The target is a bacterial quinol monooxygenase. The site on it combines a helical surface with a neighboring loop and strand, and the binder is a nanobody. All statements about binding are inferred from predicted structures, and neither structures nor outcomes have been measured.

Target sequence: MSDSKLYVIARVIASIDRIEETRELMVSLLEPTRRENGCIRYDLFQNRENPAEFTFIEEWQDQASLDAHLASPHIRDAIAKLPSLFVSGPVITLYDPVS

Starting nanobody: EVKLVESGGGLVQPGGSLRLSCAASGSSYIALRMGWYRQTPGKQRDLVADITTSGITYYGDSVKGRFTISRDNTKNTVYLQMNSLKPEDTAVYYCYGLFLRRPLYWGQGTQVTVSS

The two are predicted to dock like this:
Amino acid sequence: MSDSKLYVIARVIASIDRIEETRELMVSLLEPTRRENGCIRYDLFQNRENPAEFTFIEEWQDQASLDAHLASPHIRDAIAKLPSLFVSGPVITLYDPVS
Amino acid sequence: EVKLVESGGGLVQPGGSLRLSCAASGSSYIALRMGWYRQTPGKQRDLVADITTSGITYYGDSVKGRFTISRDNTKNTVYLQMNSLKPEDTAVYYCYGLFLRRPLYWGQGTQVTVSS
Repeated sequence: MSDSKLYVIARVIASIDRIEETRELMVSLLEPTRRENGCIRYDLFQNRENPAEFTFIEEWQDQASLDAHLASPHIRDAIAKLPSLFVSGPVITLYDPVS
Repeated sequence: EVKLVESGGGLVQPGGSLRLSCAASGSSYIALRMGWYRQTPGKQRDLVADITTSGITYYGDSVKGRFTISRDNTKNTVYLQMNSLKPEDTAVYYCYGLFLRRPLYWGQGTQVTVSS
């Protein structure tokens, strides 16, 4: 059971003056992440009513895959840029499917 | 709310050592990663070292072999032992924490200066 799939939602709020730069950075994470072992789903959404808010909807094979993702060069490089781009986030929450 | 309380740092001679600590205070929370980035004026922050909840570590290329990161989960605290310090290590060192259900947190920054 500890090796169960992980369902993840990660949410960020960009500074209003950095929305486009944030979008470009978030989009740049998609291909490298989707190529990682254990990445089942990695999709990016922008809130229709608040364009500064971006949400990743993710699915990972197991905890080890998520840990490796968070340690990856592309995520570490993104974290380095967060102080200049975000008002808040990322906020990472794990979910269980209800169906 | 999580608060990162940093200590350590200061002025040291080349070849010397310093130890940084960073404690996450607050109620129970799950820490996915904690560690340090550093920044020199006019540049982006660069990863120094971080460590996962289970103790998996990563080091930036320029500090590997000289710096050691460790973690005490009972105190929700990480430590960075910095040995064989060089002038190139001079920077502001920012603790960071990536937690479940909370925003990513940065510390206030700790100045480390390596100068003769």

Residues are numbered sequentially along each chain, not by an antibody scheme. On the target, the helical part includes Asp67, Leu70, Ala71, Arg76 and Ile79 through Pro83, while Gly89 and Pro90 lead into the strand from Val91 to Leu94. Each round swaps nanobody residues in the parent sequence, meaning the best design so far, and is judged against it.

## Round 1: position 58

Is Tyr58Gly deleterious to binding of the target?

Prediction: No, it is advantageous. This CDR2 position only grazes target Arg76, whether tyrosine or glycine. With the ring gone, binder Asp50 forms a salt bridge with Arg76, although binder Arg33 also ends up near that like charge and binder Leu32 loses target Leu70. Removing bulk may let the opposite charges meet. Gly58 enters the parent sequence.

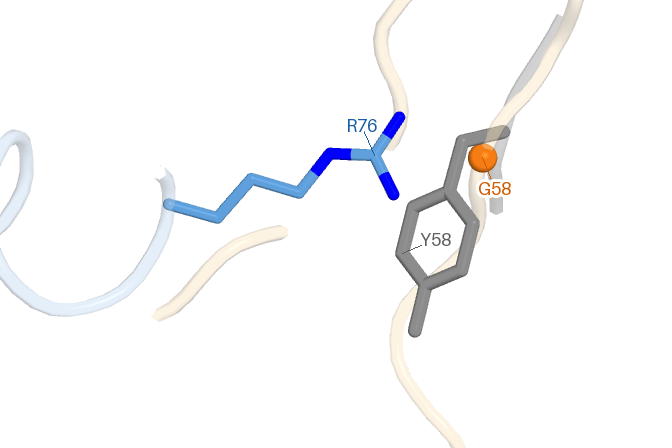
Tyr58Gly beside target Arg76, with the old side chain in gray, the new in orange and target residues in blue. Here and below, any dashes link polar atoms that lie close in one sampled model; a bond that most other predictions lack is treated as absent in the text.

## Round 2: positions 50 and 96

How does affinity change with Asp50Glu and Tyr96Phe?

Prediction: It falls. The longer Glu50 keeps the salt bridge to target Arg76. In CDR3, Tyr96 brushes target Ile79, whereas Phe96, lacking the hydroxyl, has no steady contact. Binder Arg33 also loses its hydrogen bond to the backbone of target Asp67. Either swap could be responsible, and neither is kept.

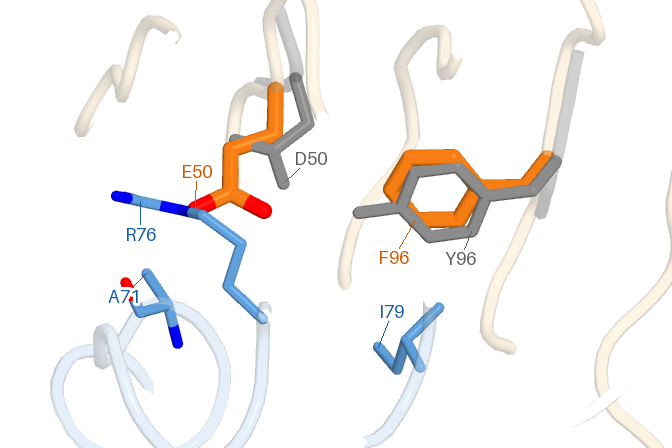
Asp50Glu and Tyr96Phe with target Ala71, Arg76 and Ile79.

## Round 3: position 102

What does Arg102Tyr do to the strength of the complex?

Prediction: Nothing notable. Both side chains at this CDR3 position merely skim target Pro90 and Val91. Elsewhere, binder Leu32 and Ile56 gain packing on target Leu70 and Asp67, while binder Arg33 loses its bond to Asp67. The parent sequence retains Arg102.

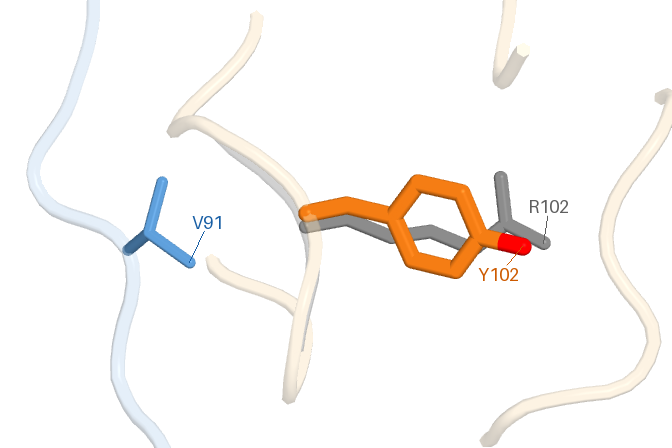
Arg102Tyr near target Val91.

## Round 4: position 100

Does Leu100Pro do anything to binding?

Prediction: Yes, it weakens it greatly. Leu100 in CDR3 packs against Ile92 and Leu94 on the target strand; with proline, no reliable bound arrangement emerges. Proline has less reach and restricts the backbone, which could disturb both this packing and the adjacent backbone hydrogen bond from binder Arg101 to Ile92. Leu100 stays.

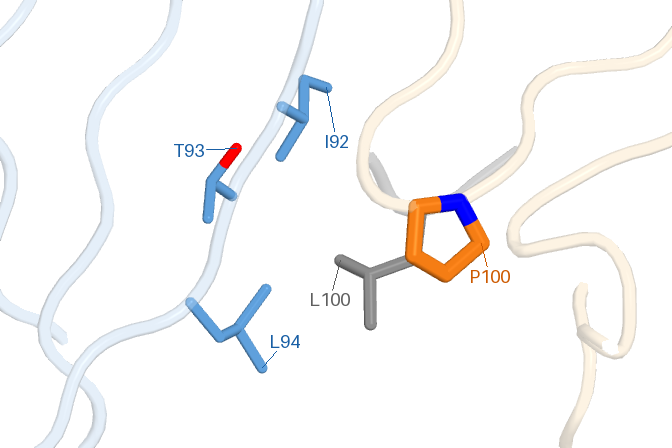
Leu100Pro with target Ile92, Thr93 and Leu94.

## Round 5: positions 33 and 58

Are Arg33Gly and Gly58Gln together expected to enhance or reduce affinity?

Prediction: Neither. Arg33 in CDR1 hydrogen-bonds to the backbone of target Asp67 and Leu70 and packs on Ala71, but sits near the positive Arg76. Gly33 gives up the contacts along with the repulsion. Gln58 bonds to the backbone of target Ala71 and packs against Ala71 and Arg76. Gains and losses may cancel, and the parent sequence is unchanged.

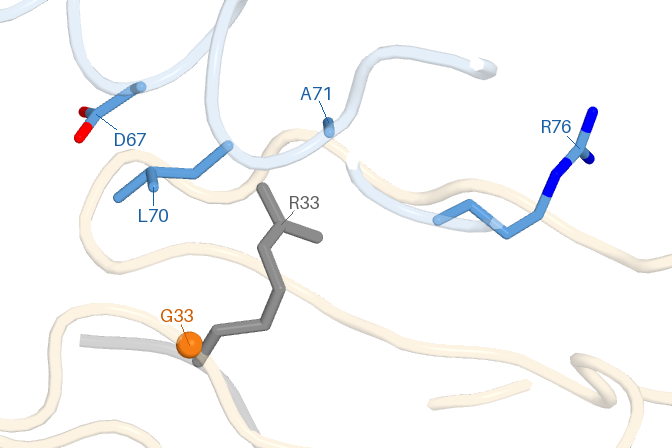
Arg33Gly with target Asp67, Leu70, Ala71 and Arg76.

## Round 6: positions 33, 54 and 104

Is the combination of Arg33Leu, Ser54Arg and Leu104Ser harmful to binding?

Prediction: No, it helps. Leu33 only lightly touches target Leu70 and Ile79, but removes the positive charge near Arg76. In CDR2, Arg54 packs on target Gln63 and Asp67, where serine scarcely reached Asp67. In CDR3, Ser104 gives up leucine's packing on target Ile79 and Pro90 yet keeps the backbone hydrogen bond to Pro90.

Binder Tyr96 now packs on target Ile79 and Leu82, perhaps using the vacated space, and binder Leu32 regains target Leu70. No single swap can be credited, and all three carry forward.

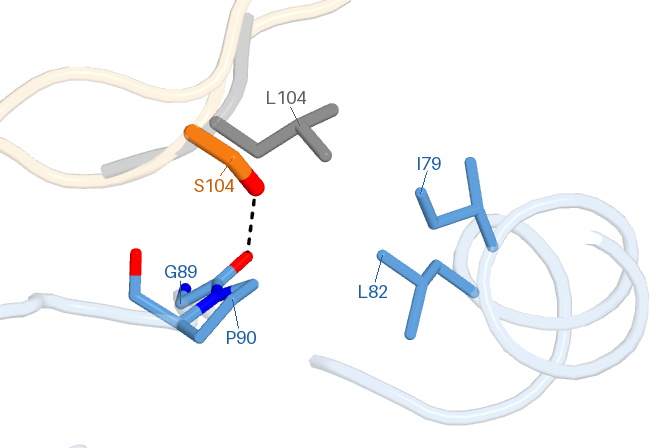
Leu104Ser with target Ile79, Leu82, Gly89 and Pro90.

## Round 7: position 102

What change in affinity results from Arg102His?

Prediction: Affinity holds steady. Arginine grazes target Pro90, Val91 and Ile92, and histidine grazes the first two. Together with the tyrosine result, this suggests that the side chain here contributes little. Arg102 remains.

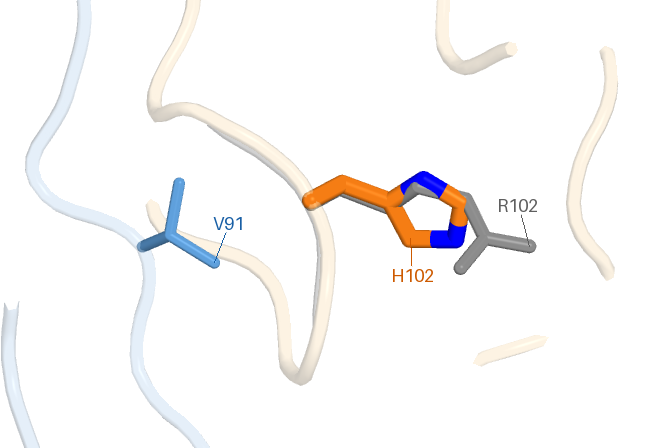
Arg102His near target Val91.

## Round 8: position 98

What does Leu98Arg do to the strength of the complex?

Prediction: It weakens it severely. Leu98 in CDR3 rests on target Leu70, Pro90 and Ile92, spanning helix and strand. With arginine, the nanobody has no dependable placement. A charged group is probably costly on this nonpolar patch, where it would shed water without finding a countercharge. The swap is dropped.

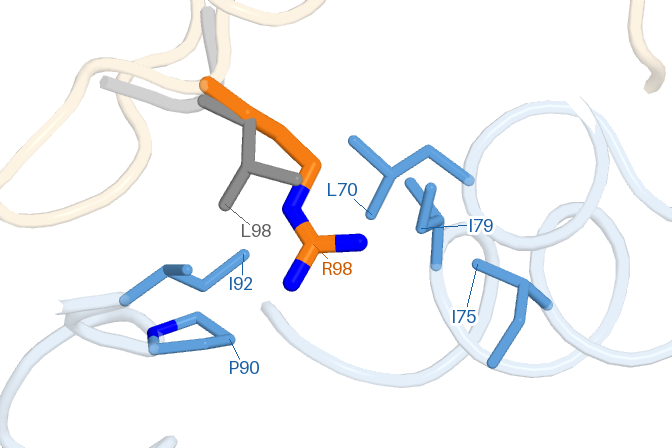
Leu98Arg among target Leu70, Ile75, Ile79, Pro90 and Ile92.

## Round 9: position 53

Does Thr53Gly affect binding at all?

Prediction: Yes, it strengthens it. Neither residue at this CDR2 position holds a steady contact with the target, so the contacts do not explain the gain. Glycine might let the loop turn more comfortably, but that is conjecture. Gly53 joins the parent sequence.

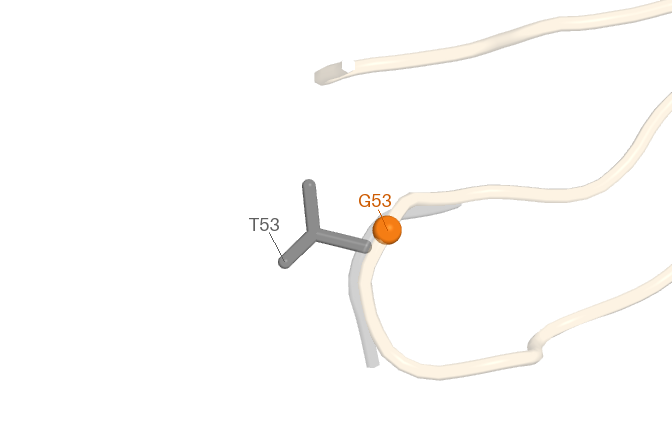
Thr53Gly, with no target residue close enough to be drawn.

## Round 10: position 98

With Gly53 in place, is Leu98Arg expected to enhance or reduce affinity?

Prediction: It is expected to reduce it sharply. Arg98 keeps leucine's contact with target Leu70 but loses Pro90 and Ile92, and binder Tyr96 loses target Leu82. New packing by binder Leu33 and a hydrogen bond from binder Ser104 do not compensate. The patch again appears to favor a nonpolar side chain, and Leu98 stays.

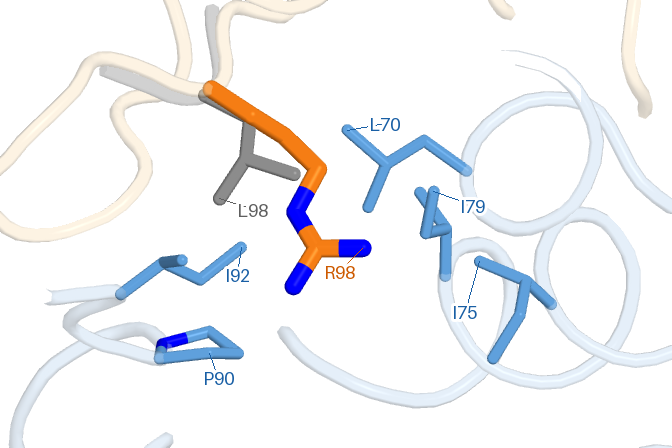
Leu98Arg with target Leu70, Ile75, Ile79, Pro90 and Ile92.

## Round 11: positions 57 and 100

Are Thr57Asp and Leu100Ile deleterious to binding?

Prediction: No, the pair is neutral. Asp57 in CDR2, like threonine, only skims target Arg76 and forms no salt bridge. Ile100 keeps target Leu94 but loses Ile92, while binder Arg101 and Ser104 gain packing on target Thr93 and Gly89. Another branched hydrophobic residue thus seems tolerable at 100. Neither swap is adopted.

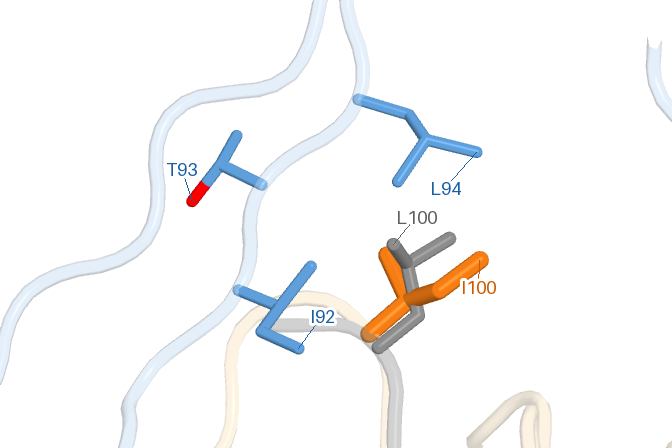
Leu100Ile with target Ile92, Thr93 and Leu94.

## Round 12: positions 52, 99 and 103

How does affinity respond to Thr52Leu, Phe99Tyr and Pro103Gly?

Prediction: It drops. Leu52 in CDR2 packs on target Asp67, as threonine does. In CDR3, Tyr99 loses phenylalanine's faint touch on target Ile92, and Gly103 replaces proline's packing on target Val91 with glancing contact. Binder Leu32 and Leu98 both lose target Leu70, and binder Arg54 loses packing on Asp67. A looser CDR3 is one possible cause, but no swap is isolated. All three are discarded.

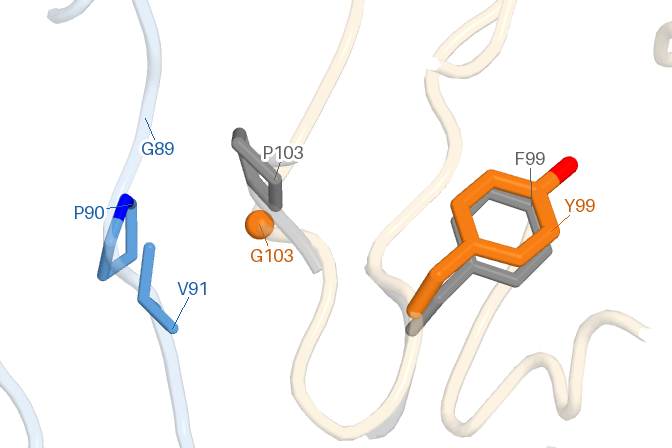
Pro103Gly and Phe99Tyr with target Gly89, Pro90 and Val91.

## Round 13: positions 54 and 101

What do Arg54Ser and Arg101Gly do to the strength of the complex?

Prediction: They strengthen it. Arg54 packs on target Gln63 and Asp67 and forms a salt bridge with Asp67; serine replaces all this with a hydrogen bond to Asp67. Gly101 in CDR3 preserves the backbone hydrogen bond to target Ile92, which needs no side chain. The contacts do not make the source of the gain evident. Both swaps pass into the parent sequence.

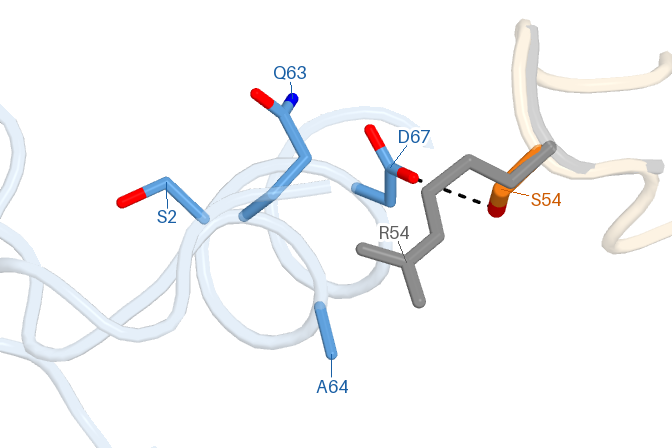
Arg54Ser with target Ser2, Gln63, Ala64 and Asp67.

## Round 14: positions 33, 98 and 104

Do Leu33Phe, Leu98Ile and Ser104Pro do anything to binding?

Prediction: Yes, they weaken it. Phe33 packs on target Leu70, which leucine only brushes. Ile98 shifts from target Leu70 and Ile92 to Ile79 and Pro90. Pro104 packs on target Gly89 and Pro90 but loses the backbone hydrogen bond to Pro90, consistent with proline having no amide hydrogen. The lost bond and shifted packing are both plausible causes. The parent sequence stands.

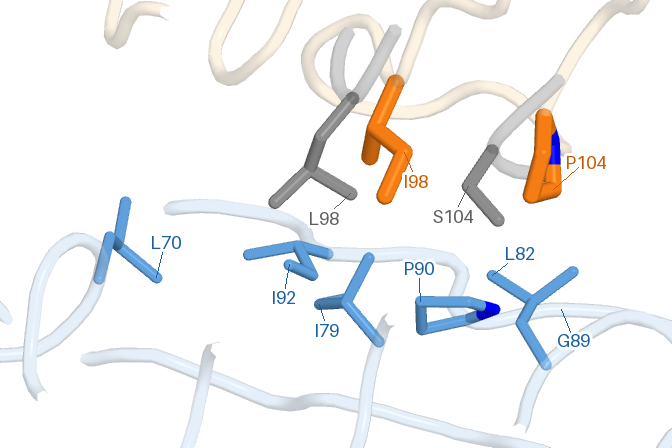
Ser104Pro and Leu98Ile with target Leu70, Ile79, Leu82, Gly89, Pro90 and Ile92.

## Round 15: position 96

Is Tyr96Arg expected to be affinity-enhancing or affinity-reducing?

Prediction: Strongly reducing. Tyr96 packs on target Ile79 and Leu82, while arginine holds only Ile79. The binder's framework suffers too: Tyr37 loses its hydrogen bond to the backbone of target Arg76, and Gln44 and Arg45 lose target Lys81 and Pro83. A charge on this hydrophobic surface probably unseats the neighboring contacts. Tyr96 stays.

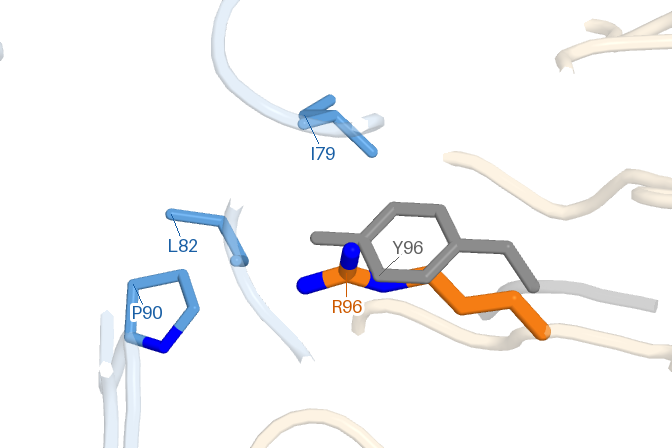
Tyr96Arg with target Ile79, Leu82 and Pro90.

## Round 16: positions 28 and 54

Are Ser28Val and Ser54Arg detrimental to binding?

Prediction: No, they are neutral. Position 28 in CDR1 has no steady target contact either way. Arg54 trades serine's hydrogen bond to target Asp67 for a backbone one and packs on Met1, Gln63, Ala64 and Asp67, while binder Thr52 also bonds to Asp67. The added contact brings no net gain, and neither swap is kept.

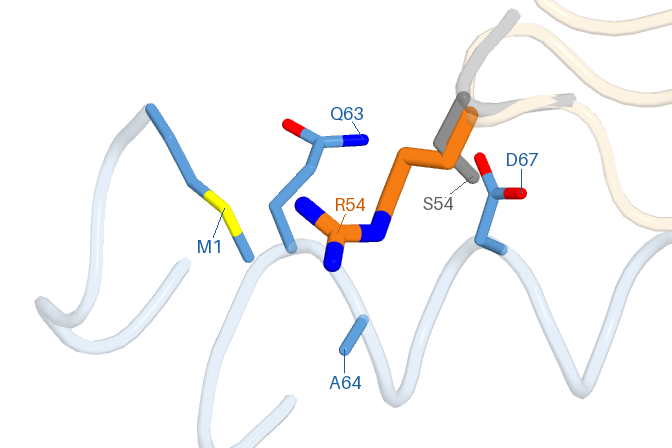
Ser54Arg with target Met1, Gln63, Ala64 and Asp67.

## What the target asks of a binder

The best design comes from round 13 and differs from the start by Arg33Leu, Thr53Gly, Tyr58Gly, Arg101Gly and Leu104Ser. Its predicted binding is far better, and its interface is modelled with confidence.

Final nanobody: EVKLVESGGGLVQPGGSLRLSCAASGSSYIALLMGWYRQTPGKQRDLVADITGSGITGYGDSVKGRFTISRDNTKNTVYLQMNSLKPEDTAVYYCYGLFLGRPSYWGQGTQVTVSS

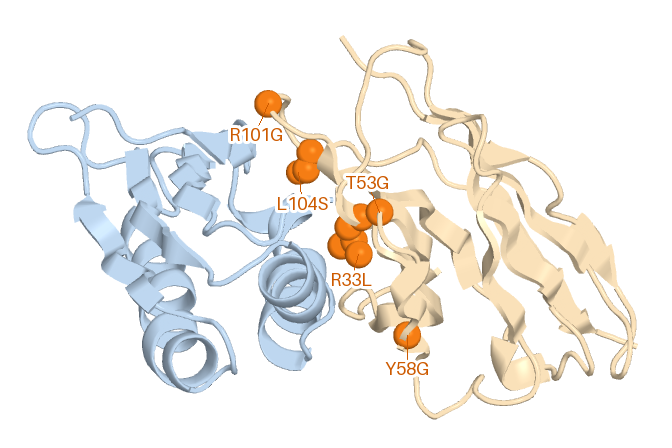
The final complex, with the target in pale blue, the binder in pale orange and side chains that differ from the start as orange spheres.

The predictions favor a hydrophobic center, with binder Tyr96 on target Ile79 and Leu82, Leu98 on target Leu70 and Ile92, and leucine or possibly isoleucine at 100 against target Leu94. Binder positions 101 and 104 supply backbone hydrogen bonds to target Ile92 and Pro90, for which small residues suffice, while binder Pro103 covers target Val91. Framework Tyr37, Gln44, Arg45, Leu47 and Trp106 hold the target helix from Arg76 to Pro83.

At the polar edge, the favored arrangement pairs binder Asp50 with target Arg76, with glycine rather than tyrosine at 58 and an uncharged residue at 33. Target Asp67 accepts serine or arginine at binder position 54. Glycine is favored at 53 for reasons the contacts leave open, and 102 is permissive. The predictions most clearly disfavor arginine at 96 or 98 and proline at 100, with proline at 104 also suspect.